# Antibody mutations at the surface of an S24 family peptidase

The target, an S24 family peptidase from Gammaproteobacteria, possibly a single domain of it: MLGTIEDKSPILVDVGITDFVDEGAYVFTWLQHLFVKRVQIHDAEHYLLVSDNKSFEPQKARMEDVHFQAKVLGAWNFRKL

The starting antibody Fv: VH: EVQLVESGGGLVQPGGSLRLSCAASGFTFSDYYMSWVRQAPGKGLEWVSVIKDSGSTYYADSVKGRFTISRHNSKNTLYLQMNSLRAEDTAVYYCARTTKYFAVWGQGTTVTVSS VL: DIVMTQSPSFLSASVGDRVTITCRASQGIYKSRFAWYQQKPGKAPKLLIYAASRLQSGVPSRFSGSGSGTEFTLTISSLQPEDFATYYCQQSGEDSSSTFGQGTKLEIK

Predicted starting complex, target first:
């Protein structure tokens, strides 16, 4: 299944960031699937992939299996005034 | 206990060949990238080669075309075939478990290339 | 093509001193691709700091790392006798190649 961009909200990404720079949300491929999740360093050899939906457990991923495409800078929701 | 143990070093003449081995234990070997890193006497560390879990390989320019890294996952063993050896290949050769960093190292095996 | 240059190449210090070692990269690199190693004579190197500032398991808290872009530092806040060693910086490329600095030898005064 392609892309799990949560809530289908528009997101602003920096496609110039193709590596882990700081904890935050990234667009990345892992195990041949595309994700948008928060990424943390777990240890010297693993990232921790964290869903905003707390009903999902964080996933430990080998650093070499995660291929960053962009860093998420923000997301927008429009509300009626 | 995670361990890496190198073997196969020795004295060899210029133009000769050696094959180094690295026996891995205490972890799922097939899940990791593996590298060779060498250190000439009195000198710093020099990365030599990496093999990915996929089998893809990359080499430092100084050894490309002469050295071949390989792995045998069912034997938990990493190899370095060194051909056309030169005096400047004289070094301690370490194997290392690899990501962006080298978190686990063997104790090294010594290769001396001398007439 | 990235050259890693450490300074100083040699450092003499006393137990209890605060020590800083600098590594400069020839072009900007991500913090996540930068590490520090310690090597004692006759021993294999040991990972100290990964991702520029994170301590490897088992490394004493007197060690710290910082920096970004082209300049990175390793600090030992209060030098202990077991800290006399050679220190190497390292960066890794996307192809999993690596480059090390030339090393900094830290000796007891």
């Amino acid at each position: 299944m392609l892309g799990t961009i949560e809530d289908k909200s528009p997101i602003l990404v920096d496609v110039g960031i193709t590596d882990f720079v700081d904890e935050g949300a990234y667009v990345f491929t892992w195990l041949q699937h595309l994700f948008v999740k928060r990424v943390q360093i777990h240890d010297a050899e693993h990232y921790l992939l964290v869903s905003d939906n707390k009903s999902f457990e964080p996933q430990k991923a080998r650093m070499e299996d995660v291929h960053f495409q962009a860093k998420v800078l923000g997301a927008w929701n429009f509300r009626k005034l | 206990e995670v361990q890496l143990v190198e073997s196969g070093g020795g004295l060899v003449q210029p133009g000769g060949s050696l094959r180094l081995s690295c026996a891995a234990s205490g972890f799922t070997f097939s899940d990791y990238y593996m590298s060779w890193v060498r250190q000439a006497p009195g000198k710093g560390l020099e990365w030599v080669s990496v093999i990915k879990d996929s089998g893809s390989t990359y080499y430092a320019d100084s050894v490309k075309g002469r050295f071949t890294i390989s792995r045998h996952n069912s034997k938990n063993t990493l190899y370095l075939q060194m051909n056309s050896l030169r005096a400047e290949d004289t070094a301690v050769y370490y194997c290392a478990r690899t990501t962006k960093y080298f978190a686990v190292w063997g104790q090294g095996t010594t290769v001396t290339v001398s007439s | 093509d990235i050259v890693m240059t450490q300074s100083p190449s040699f450092l003499s210090a006393s137990v209890g001193d605060r020590v800083t070692i600098t590594c400069r990269a020839s072009q900007g690199i991500y913090k996540s691709r930068f590490a520090w190693y310690q090597q004692k004579p006759g021993k294999a190197p040991k990972l100290l700091i990964y991702a520029a500032s994170r301590l490897q398991s088992g490394v004493p808290s007197r060690f710290s790392g910082s920096g970004s872009g082209t300049e990175f530092t390793l600090t030992i806040s209060s030098l202990q006798p077991e800290d006399f060693a050679t220190y190497y910086c390292q960066q890794s490329g996307e192809d999993s190649s690596s480059t090390f600095g030339q090393g900094t030898k830290l000796e007891i005064k």

The site spans a target loop around Asp19, a stretch from Ile41 to Glu45, and a mostly helical segment from Arg62 to Asp65. Numbering is sequential along each chain. Antibody residues are labelled heavy-chain or light-chain, and unlabelled residues belong to the target.

All structures and binding outcomes are computed, and none has been checked by experiment. Each design is made from, and compared with, the best so far, called the working design.

## Heavy-chain contacts from Ala44 to Asp65

Heavy-chain R97K replaces a CDR-H3 arginine that forms a salt bridge with Glu45. The predicted outcome is no real change in binding. Lysine keeps the bridge, so either positive side chain appears to serve.

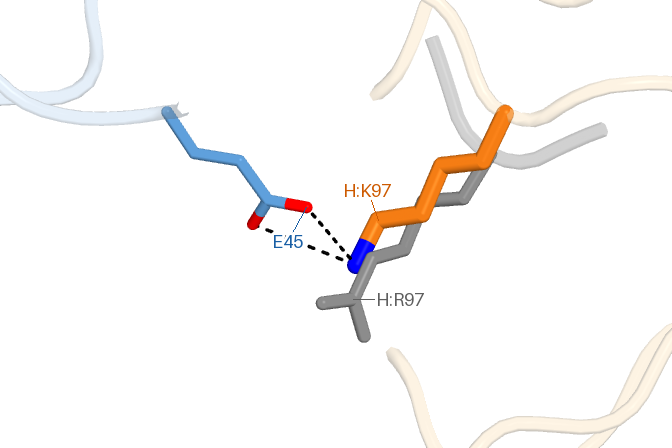
Heavy-chain R97K beside Glu45, with the old side chain in gray, the new one in orange and target residues in blue. Only one of the repeated predictions is pictured each time, with dashes for its possible hydrogen bonds; the text follows the consensus of the predictions, so the two can differ.

Heavy-chain Y101R removes a CDR-H3 ring resting against Ala44 and Met63. What it does in the model is reduce binding. No reliable pose emerges, but a flexible, charged side chain is probably a poor partner for these nonpolar residues.

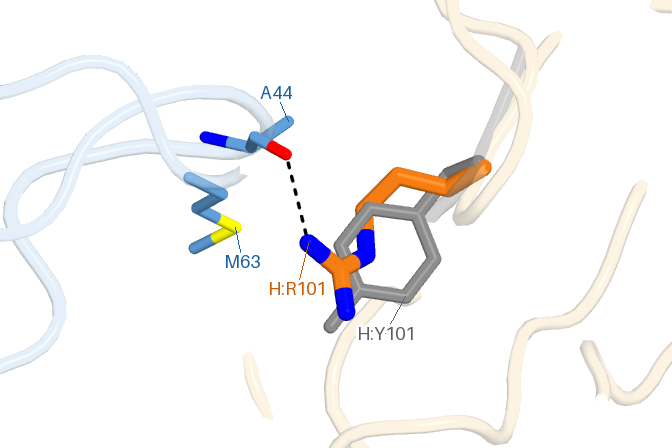
Heavy-chain Y101R with Ala44 and Met63.

Heavy-chain D53L alters a CDR-H2 aspartate that pairs with Arg62 but lies near the similarly charged Asp65. Its computed effect on binding is neutral. Leucine leans on Glu64 while heavy-chain Asp31 forms a salt bridge with Arg62, so the gains and losses may cancel.

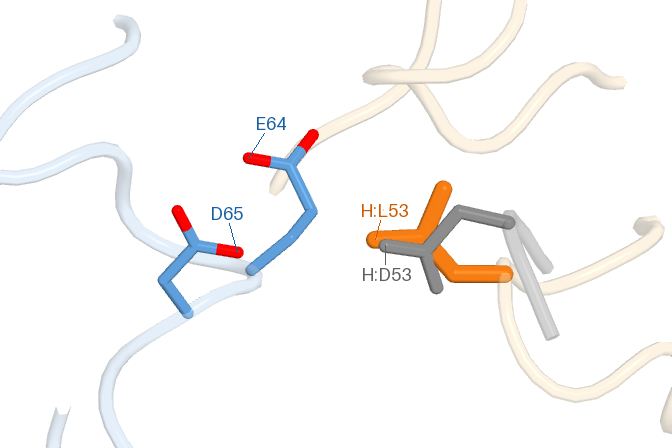
Heavy-chain D53L with Glu64 and Asp65, the old binder laid onto the new pose.

## The light-chain face

Heavy-chain mutations give way to light-chain Q56M, at a CDR-L2 glutamine that only grazes Ala44. This mutation leaves predicted binding as it is. Methionine is just as peripheral.

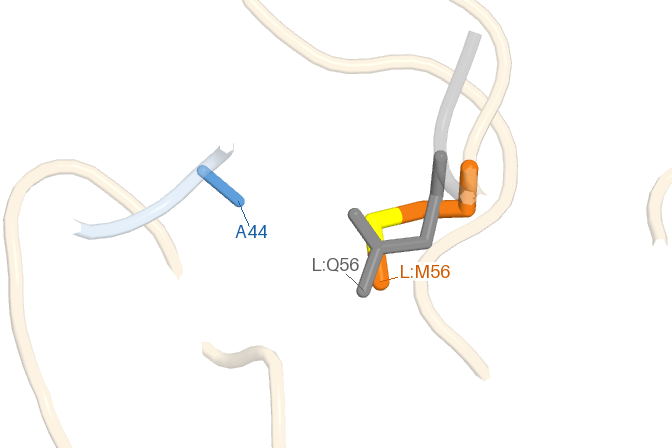
Light-chain Q56M near Ala44.

Light-chain K31Y replaces a CDR-L1 lysine in marginal contact with Val21. Under this mutation, modelled binding is unaffected. The ring reaches Asp22, but light-chain Arg33 loses its packing against Asp19, possibly an even trade.

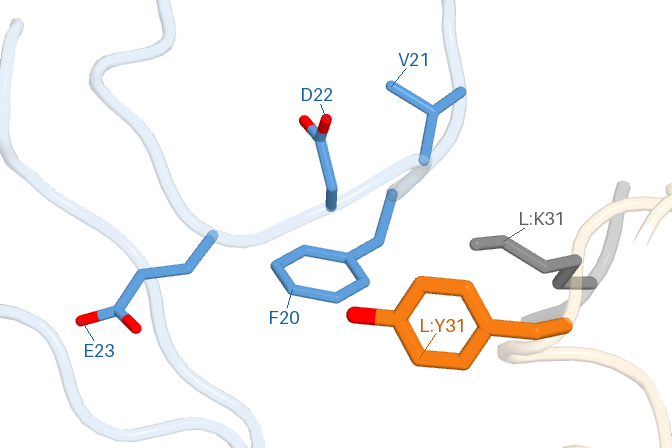
Light-chain K31Y with Phe20, Val21, Asp22 and Glu23.

Light-chain E94H changes a CDR-L3 glutamate that brushes Thr18. The computed outcome is essentially unchanged binding. Histidine engages the target no more closely. The starting sequence remains the working design.

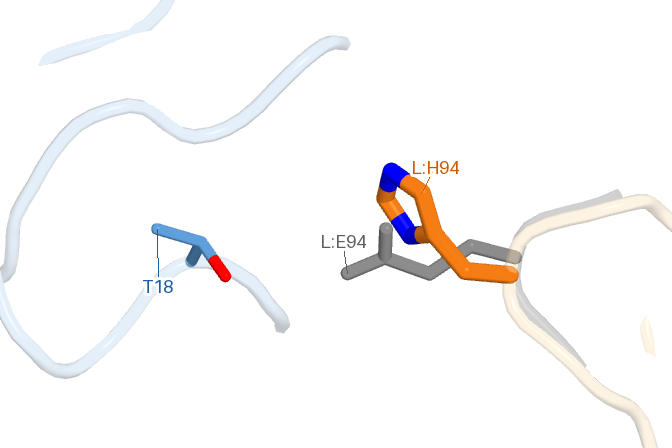
Light-chain E94H near Thr18.

Light-chain Y30N replaces a CDR-L1 tyrosine lying against Asp19 and Val21. What it does is boost predicted binding, and it enters the working design. Asparagine still touches Val21 and adds hydrogen bonds to Asp19 and the Phe20 backbone, suggesting that a compact amide suits this polar loop better than a ring.

Other contacts shift too. Heavy-chain Lys100 exchanges its Asp19 salt bridge for a hydrogen bond to Tyr47, heavy-chain Asp53 loses its bridge to Arg62, and light-chain Glu94 now lies against Asp19, which shares its charge.

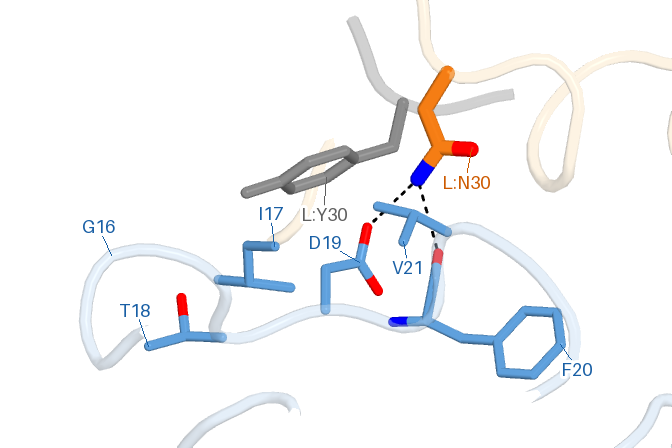
Light-chain Y30N with the target stretch from Gly16 to Val21.

Light-chain Y50K removes a framework tyrosine that covers Ile41, Asp43 and Ala44. The predicted effect on binding is strongly negative. The complex cannot be modelled with confidence. Lysine probably cannot replace the broad surface of the ring, even with an acidic target residue nearby.

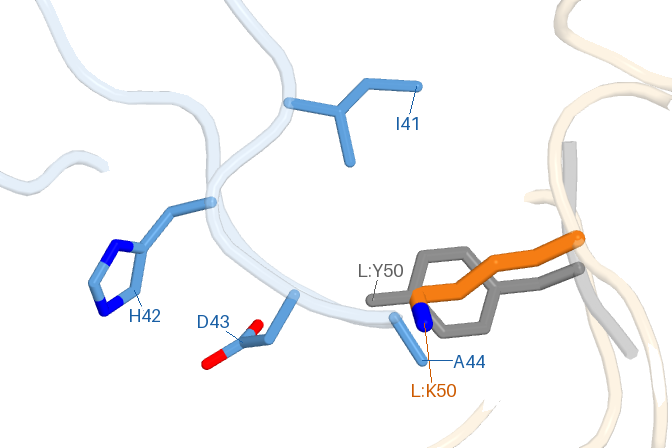
Light-chain Y50K with Ile41, His42, Asp43 and Ala44.

## Heavy-chain contacts with Arg62, Met63 and Glu45

Heavy-chain D31E lengthens a CDR-H1 residue that holds Arg62 through packing, a salt bridge and a hydrogen bond from its own backbone. The mutation leaves modelled binding where it was. Glutamate preserves all of these, so the extra length seems immaterial.

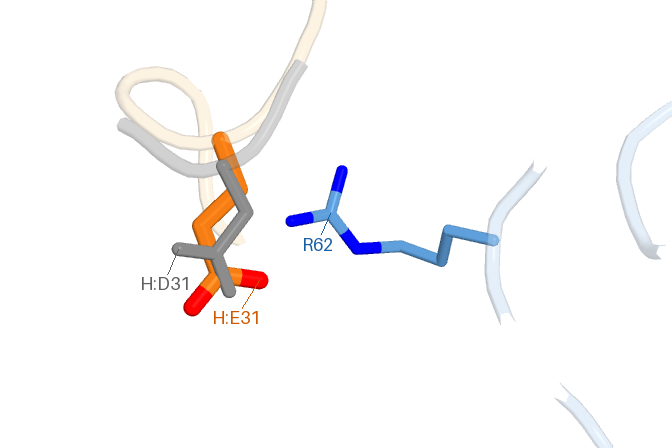
Heavy-chain D31E beside Arg62.

Heavy-chain K100W replaces the CDR-H3 lysine that hydrogen-bonds to Tyr47 and touches Met63. Under this mutation, predicted binding is far worse. Tryptophan keeps both interactions and heavy-chain Asp53 regains its salt bridge, while light-chain Asn30 loses contact with Val21 and light-chain Glu94 with Asp19. These changes hardly explain so large a drop. Added bulk, or the loss of positive charge at an acidic site, may contribute.

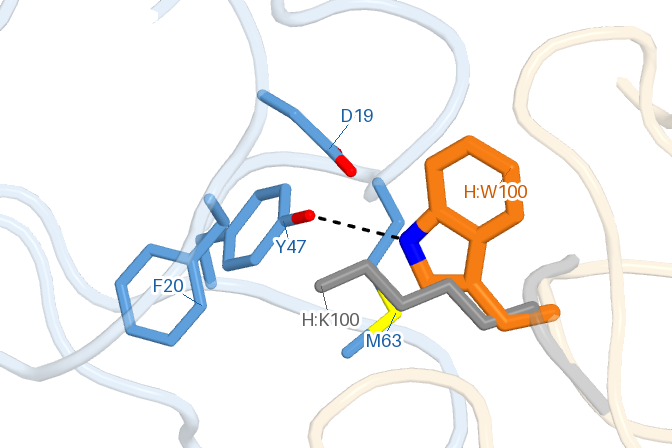
Heavy-chain K100W with Asp19, Phe20, Tyr47 and Met63.

Heavy-chain R97K recurs on the current working design, where the arginine still pairs with Glu45. The computed outcome is again no real change in binding. The salt bridge survives, and arginine is retained.

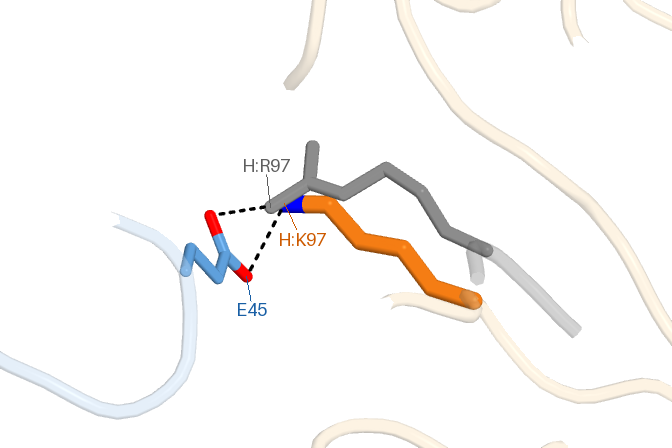
Heavy-chain R97K beside Glu45.

Heavy-chain A103T enlarges a CDR-H3 alanine that now only skims Ala44 and Glu45. What it does in the model is strengthen binding, and it is carried forward. Threonine sits against both residues and hydrogen-bonds to Glu45, while heavy-chain Asp53 pairs with Arg62 again. The branched side chain probably fills a small gap and offers the carboxylate a hydroxyl partner.

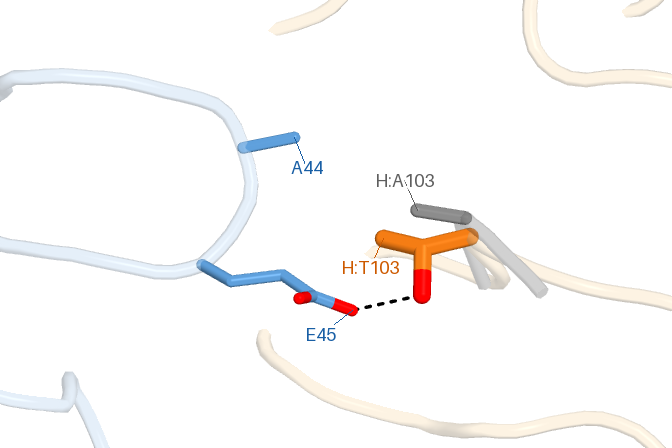
Heavy-chain A103T with Ala44 and Glu45.

## The Asp19 loop and the Ile41 to Glu45 stretch

The next design combines heavy-chain T99S + light-chain E94L. The threonine hydrogen-bonds to the Ala44 backbone and touches Glu45, and the glutamate lies against Asp19. The predicted effect on binding is positive, and both mutations join the working design.

Serine keeps the threonine's contacts, while leucine meets Asp19 without a competing negative charge. Relief of repulsion is plausible, and it would fit the neutral result for light-chain E94H, made before that glutamate approached Asp19. Neither mutation is tested alone, however, so the gain belongs to the pair.

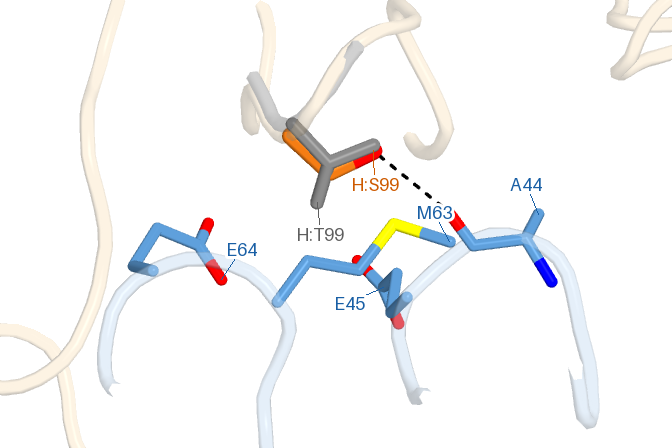
Heavy-chain T99S with Ala44, Glu45, Met63 and Glu64.

Light-chain S32A trims a CDR-L1 serine that touches Phe20 and hydrogen-bonds to its backbone. This mutation leaves expected binding as it is. Alanine keeps the packing alone, so the hydrogen bond appears dispensable. Serine stays in the working design.

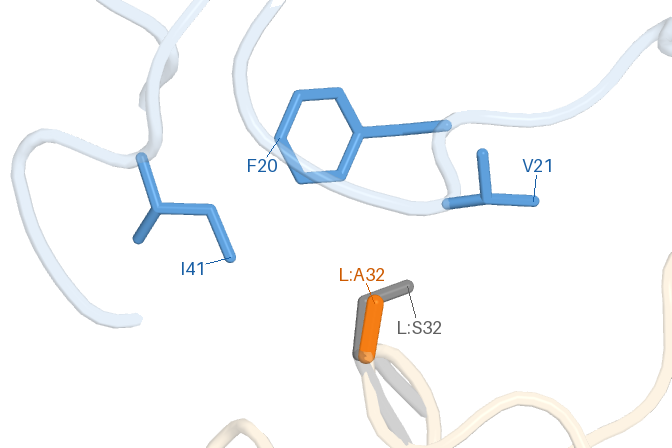
Light-chain S32A with Phe20, Val21 and Ile41.

Light-chain R54Y + L94K changes a CDR-L2 arginine that rests on Ile41 and hydrogen-bonds to the Ile41 and His42 backbone, along with the leucine beside Asp19. Under this pair, computed binding is about the same, and neither is kept. Tyrosine retains only the Ile41 packing, while lysine touches Asp19 and hydrogen-bonds to the side chain and backbone of Thr18. A loss at one position may offset a gain at the other.

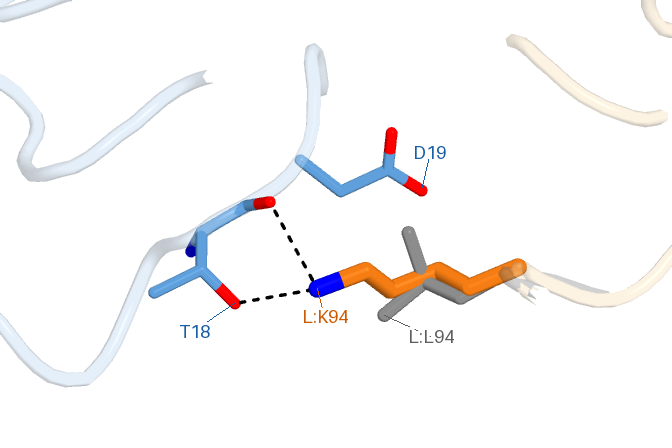
Light-chain L94K with Thr18 and Asp19.

## Around Glu64

Heavy-chain Y33W enlarges a CDR-H1 ring that lies against Glu64. The predicted outcome is no appreciable change in binding. Tryptophan makes the same contact, and its larger surface apparently adds nothing.

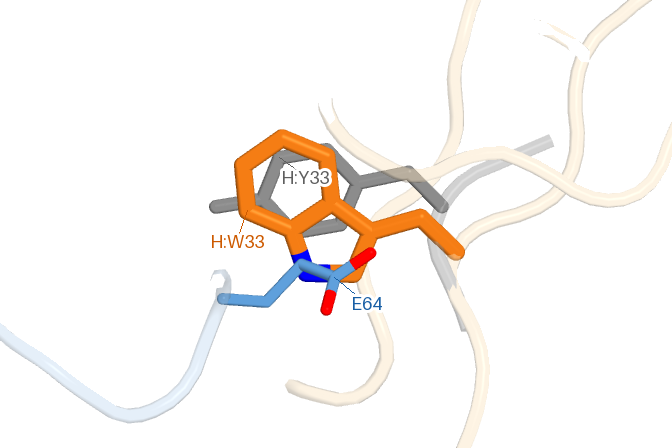
Heavy-chain Y33W beside Glu64.

Heavy-chain T98G strips the side chain from a CDR-H3 residue that scarcely reaches Glu64. What it does is leave modelled binding as it was, and it is not adopted. Glycine remains marginal, and the backbone of heavy-chain Tyr33 gains a hydrogen bond to Glu64. Heavy-chain Ser99 loses its contacts with Ala44 and Glu45, and heavy-chain Lys100 parts from Met63. The contacts do not explain why these losses cost so little.

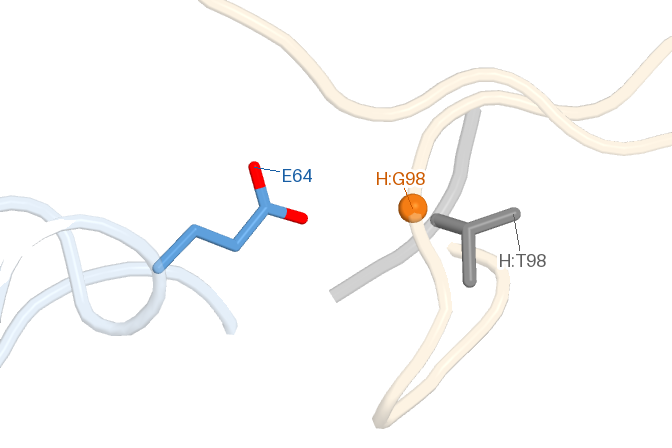
Heavy-chain T98G near Glu64.

## What the target favors

The best design carries heavy-chain T99S + A103T and light-chain Y30N + E94L. Its predicted binding is far better than that of the starting antibody, and its interface is modelled with confidence.

Its sequence: VH: EVQLVESGGGLVQPGGSLRLSCAASGFTFSDYYMSWVRQAPGKGLEWVSVIKDSGSTYYADSVKGRFTISRHNSKNTLYLQMNSLRAEDTAVYYCARTSKYFTVWGQGTTVTVSS VL: DIVMTQSPSFLSASVGDRVTITCRASQGINKSRFAWYQQKPGKAPKLLIYAASRLQSGVPSRFSGSGSGTEFTLTISSLQPEDFATYYCQQSGLDSSSTFGQGTKLEIK

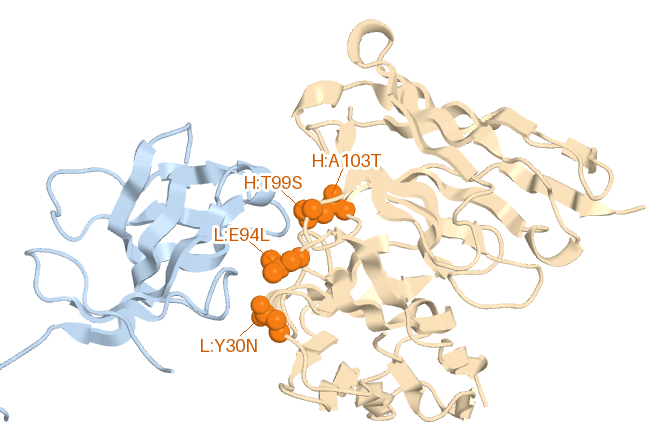
The final complex, with the target in pale blue, the binder in pale orange and side chains that differ from the start as orange spheres.

The predictions favor keeping light-chain Tyr50 over Ile41, Asp43 and Ala44, heavy-chain Tyr101 against Ala44 and Met63, and heavy-chain Lys100 beside Tyr47 and Met63. The substitutions to avoid are a long positive side chain in place of either ring and tryptophan in place of the lysine, although only one alternative is sampled at each position.

Compact polar side chains are favored where they can hydrogen-bond to the target's acids: asparagine at light-chain 30 for the Asp19 loop, and threonine at heavy-chain 103 for Glu45. Arginine or lysine at heavy-chain 97 pairs with Glu45, and the unvaried light-chain Arg33 pairs with Asp19. Serine at heavy-chain 99 and leucine at light-chain 94 are favored together, which tentatively argues against placing an acid beside Asp19.

The changes sampled at heavy-chain 31, 33, 53 and 98 and at light-chain 31, 32 and 56 make little predicted difference. Overall, the models favor aromatic cover on the nonpolar patch around Ala44, with small hydrogen-bonding groups and positive charges facing the acids around it.